Researcher: The target is superoxide dismutase from the PVC group: MKRIIITAAVLVVAASNAQQAFAHCEVPCGIYADQRRFEQMLEDQKTIQKAMVSINELAAKSDALSKNQLTRWVVTKEEHATNTQHIIAQYFMTQRLKPGSEGYAKKLAAAHAVMVAAMKCKQSVDPATAATLRSAILDFYRAYEGKEPQIEG

The starting minibinder is: PEELKKMLKQLKKNIIINIILIIIEIYNLIEALQDPDEPIETIIFIILAIIYLIIQLKALIEMYRAVEQELQFEEKYEERRRRDANLDQ

All structures and outcomes here are predictions, with no experimental measurement behind them.

What does F73L, in the binder's second helix, do?

Modeller: It ranks about the same as the starting design, which remains the baseline. The phenylalanine lies against target R36, R37 and Q40, while the smaller leucine reaches only Q40. The ring's extra reach seems to add little here.

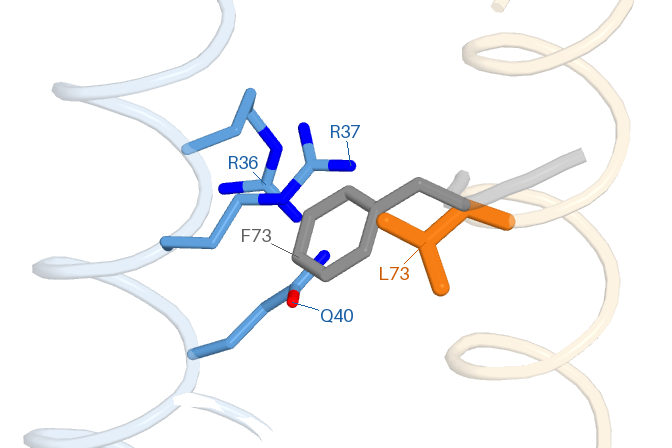
Binder swap F73L beside target R36, R37 and Q40, with the old side chain gray, the new one orange and target residues blue. These views use one predicted model apiece and draw its polar contacts as dashes; the description keeps to bonds found in a majority of the models.

Researcher: And N14R, in the binder's first helix?

Modeller: The ranking holds steady. Arginine keeps the asparagine's hydrogen bonds to target N17 and its contact with A21, and is long enough to hydrogen-bond to Q20 too. Elsewhere, binder M63 loses touch with target P28. The swap is not kept.

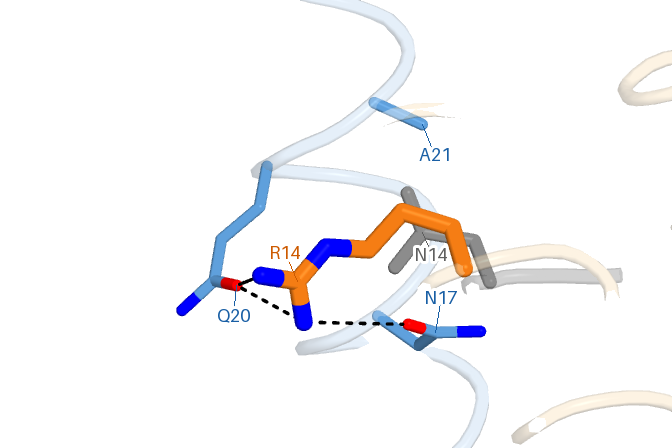
Binder swap N14R with target N17, Q20 and A21.

Researcher: What about methionine at binder position 73, F73M?

Modeller: This variant is level with the baseline. The flexible chain only grazes target Q40 and gives up R36 and R37, again suggesting that those contacts matter little. Phenylalanine stays.

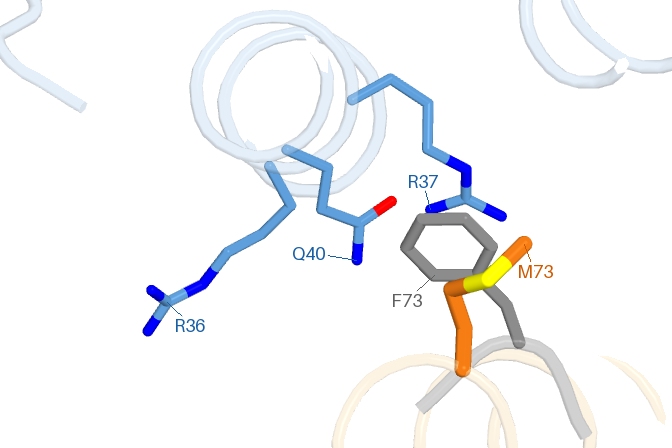
Binder swap F73M with target R36, R37 and Q40.

Researcher: How does K76R, in the second helix, fare?

Modeller: No better and no worse, so it is set aside. Neither positively charged side chain engages the target consistently. Farther off, binder Q10 gains a hydrogen bond to target Q20, and binder M7 loses contact with target V27.

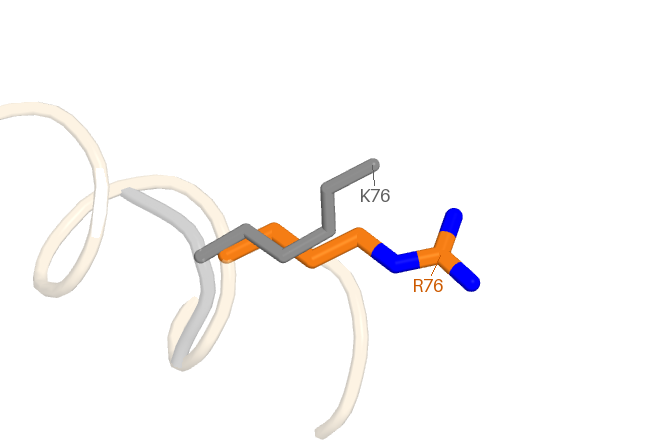
Binder swap K76R, with the old binder overlaid on the new pose and no target residue near enough to draw.

Researcher: And E74D, on the same helix?

Modeller: It makes no real difference. Aspartate is a carbon shorter than glutamate but has the same charge and still forms the salt bridge to target R36. The baseline keeps glutamate.

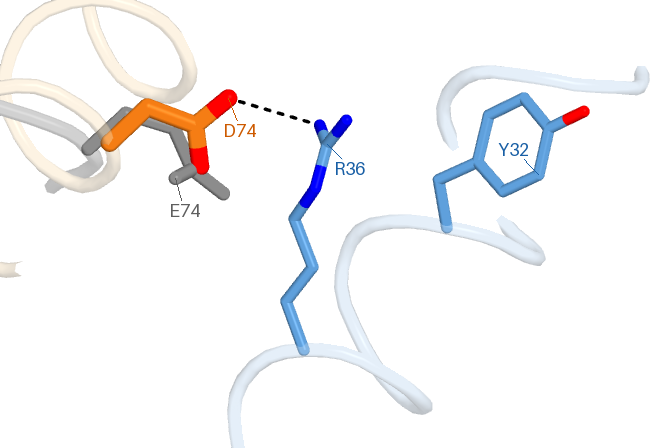
Binder swap E74D with target Y32 and R36.

Researcher: What happens with Y77H, a turn farther along?

Modeller: It ranks better and becomes the baseline. Tyrosine rests against target Q40 and E43 and hydrogen-bonds to E43. Histidine stays against Q40 and hydrogen-bonds to both. Its compact ring, whose nitrogens can donate or accept hydrogen bonds, may suit this polar patch better.

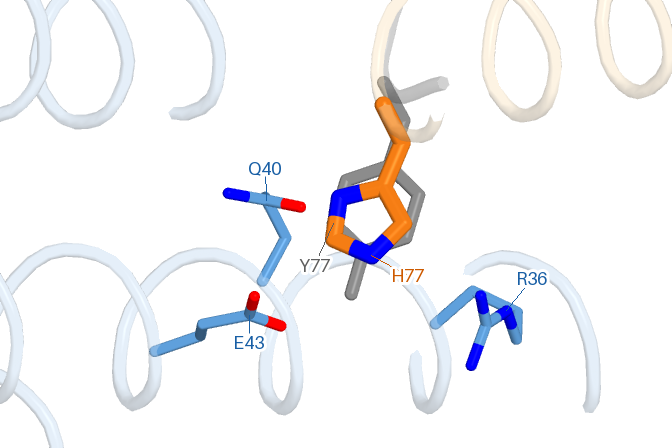
Binder swap Y77H with target R36, Q40 and E43.

Researcher: What about F45Y, early in the second helix?

Modeller: The variant ties with the new baseline and is not adopted. Either ring sits against target I4, T7 and L11. The added hydroxyl finds no hydrogen-bond partner on this largely hydrophobic stretch.

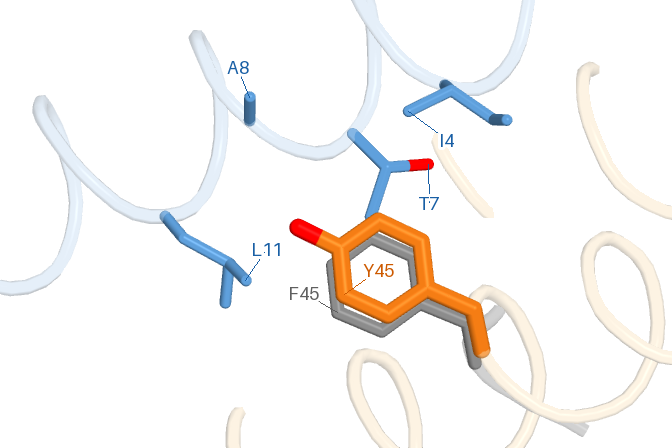
Binder swap F45Y with target I4, T7, A8 and L11.

Researcher: And N14S, back in the first helix?

Modeller: The ranking is essentially unchanged, and asparagine stays. Serine preserves the hydrogen bonds to target N17 but loses the packing against N17 and A21. Since asparagine, arginine and serine all bond to N17, that ability may matter more than size.

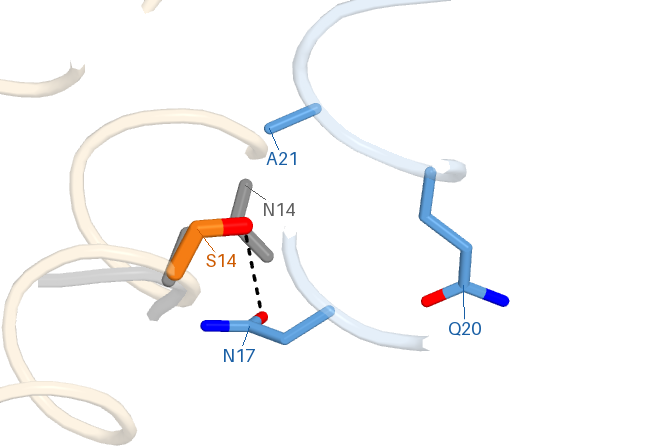
Binder swap N14S with target N17, Q20 and A21.

Researcher: How does L11E, a turn earlier, compare?

Modeller: It comes out even. Glutamate touches target A21 as leucine does, probably through the carbon part of its side chain, while binder N14 loses a hydrogen bond to target N17. The charge is tolerated, but leucine is retained.

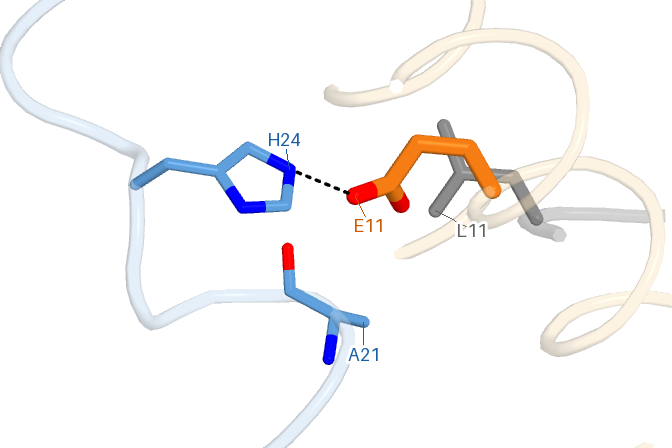
Binder swap L11E with target A21 and H24.

Researcher: What does E38K do, in the loop between the binder's helices?

Modeller: It ranks about the same and is left out. Reversing the charge removes the salt bridge to target R3, and lysine finds no lasting partner. Binder D35 still pairs with R3 and binder T42 now touches it, which may cushion the loss.

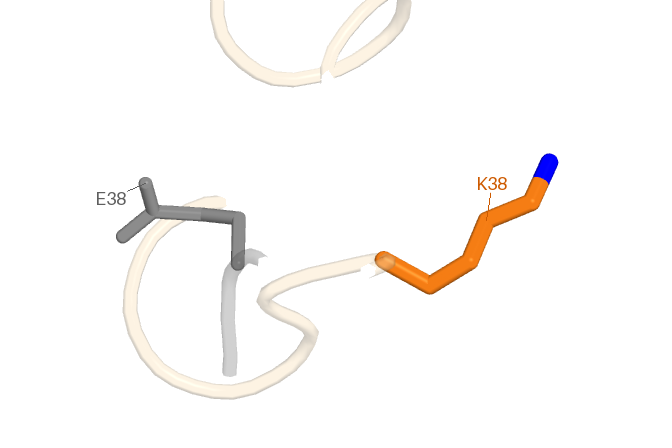
Binder swap E38K, with the old binder overlaid on the new pose and no target residue near enough to draw.

Researcher: And E31Q, late in the first helix?

Modeller: There is no appreciable shift, so the baseline stands. Glutamate and its neutral counterpart both merely brush target R3, so the charge seems to do little here.

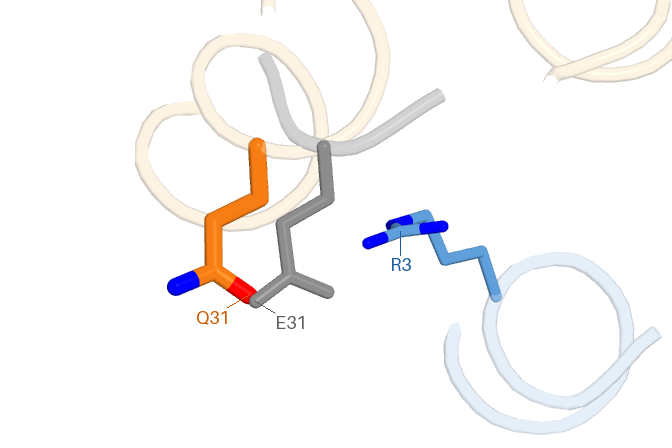
Binder swap E31Q with target R3.

Researcher: What about R80M, late in the second helix?

Modeller: This variant ranks better, and the swap joins Y77H in the baseline. Arginine touches and hydrogen-bonds to target N83. Methionine gives up that bond but lies across target E79, H80 and N83, so an uncharged, hydrophobic chain may fit this surface better.

Nearby contacts change too, and may contribute. Binder F73 trades target R36 and Q40 for Y91, and binder E74 gains a salt bridge to target R37. Binder H77 loses its hydrogen bond to target Q40, so that bond appears dispensable in this setting.

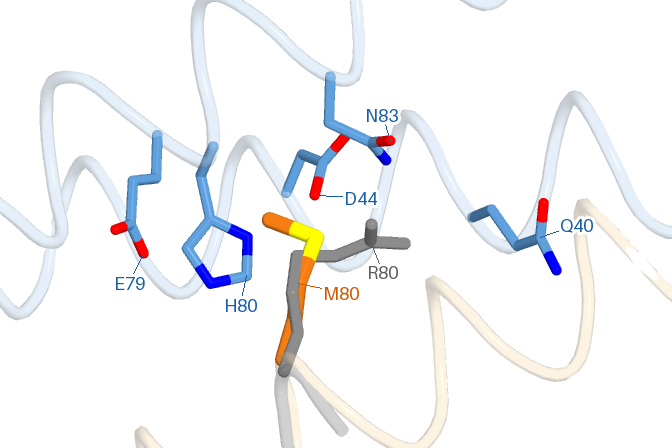
Binder swap R80M with target Q40, D44, E79, H80 and N83.

Researcher: How does N28Q, in the first helix, fare?

Modeller: It roughly matches the baseline and is not carried forward. Asparagine hydrogen-bonds to target T7 and the backbone of R3. The longer glutamine loses those bonds and leans on target I6 instead. A new salt bridge from binder E31 to target R3 may compensate.

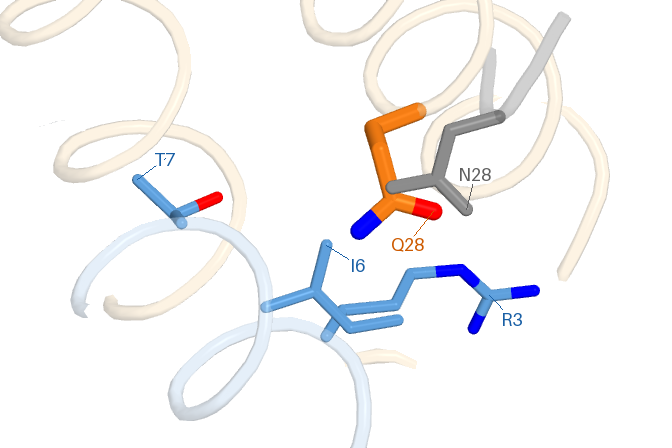
Binder swap N28Q with target R3, I6 and T7.

Researcher: And A59L, midway along the second helix?

Modeller: The ranking hardly moves, and alanine stays. Its methyl group nestles against target F22, whereas leucine only skims that ring. A larger hydrophobic side chain does not necessarily make more contact.

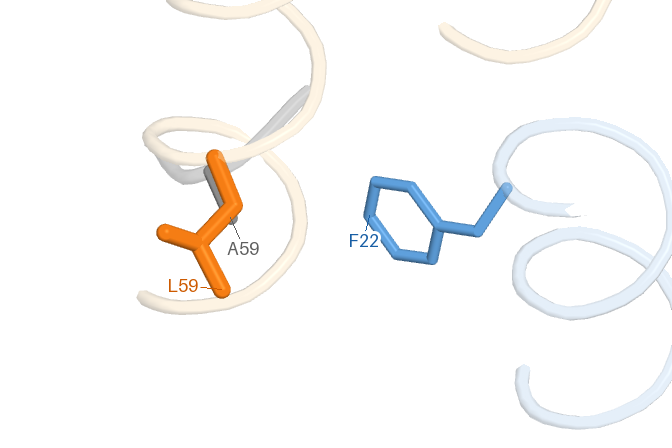
Binder swap A59L with target F22.

Researcher: What about leucine at binder position 80, M80L?

Modeller: It ranks on a par with methionine, which is retained. Leucine keeps the contacts with target H80 and N83 but loses E79. That fits the idea that nonpolar packing helps here, with no need to reach E79.

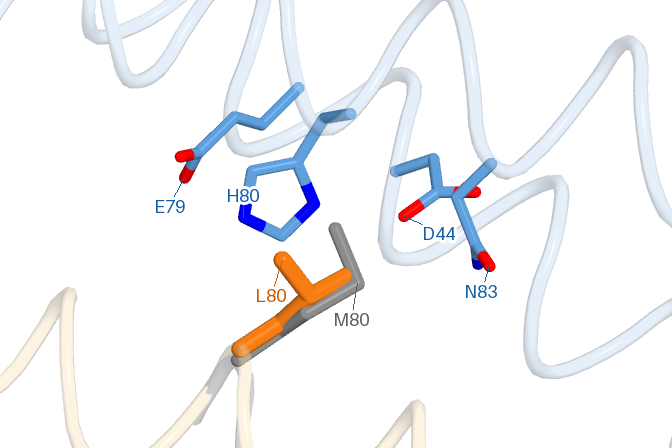
Binder swap M80L with target D44, E79, H80 and N83.

Researcher: Which design is best overall?

Modeller: The Y77H/R80M variant, which ranks far better than the start and has a confidently predicted interface: PEELKKMLKQLKKNIIINIILIIIEIYNLIEALQDPDEPIETIIFIILAIIYLIIQLKALIEMYRAVEQELQFEEKHEEMRRRDANLDQ

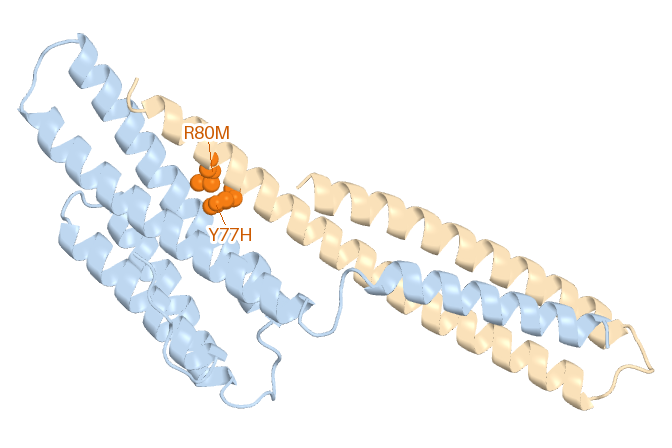
The whole final complex, with the target pale blue, the binder pale orange and the Y77H/R80M side chains as orange spheres.

Researcher: So what does this target want from a binder?

Modeller: The predictions favor a compact, hydrogen-bonding histidine at binder position 77, facing target Q40 and E43, and methionine or leucine at binder position 80, against target H80 and N83.

The modelled interface also has a hydrophobic strip. Binder L21 meets target V10, V13 and A14, binder F45, A49 and Y52 gather around target L11, and binder A59, L60 and M63 cover target F22. Among the polar contacts, binder N14 hydrogen-bonds to target N17, binder D35 and E38 pair with target R3, and binder E70 and E74 face the patch formed by target R36 and R37. Many of these positions are never varied, so their importance is inferred from contacts alone.

The predictions allow some freedom in the binder: hydrogen-bonding side chains of different sizes at 14, phenylalanine or tyrosine at 45, several hydrophobic residues at 73 and either acid at 74. They give no reason to add bulk at 59 or change the charge at 11, 31 or 38. The choices they suggest avoiding are tyrosine at 77 and arginine at 80, which rank worse than their replacements.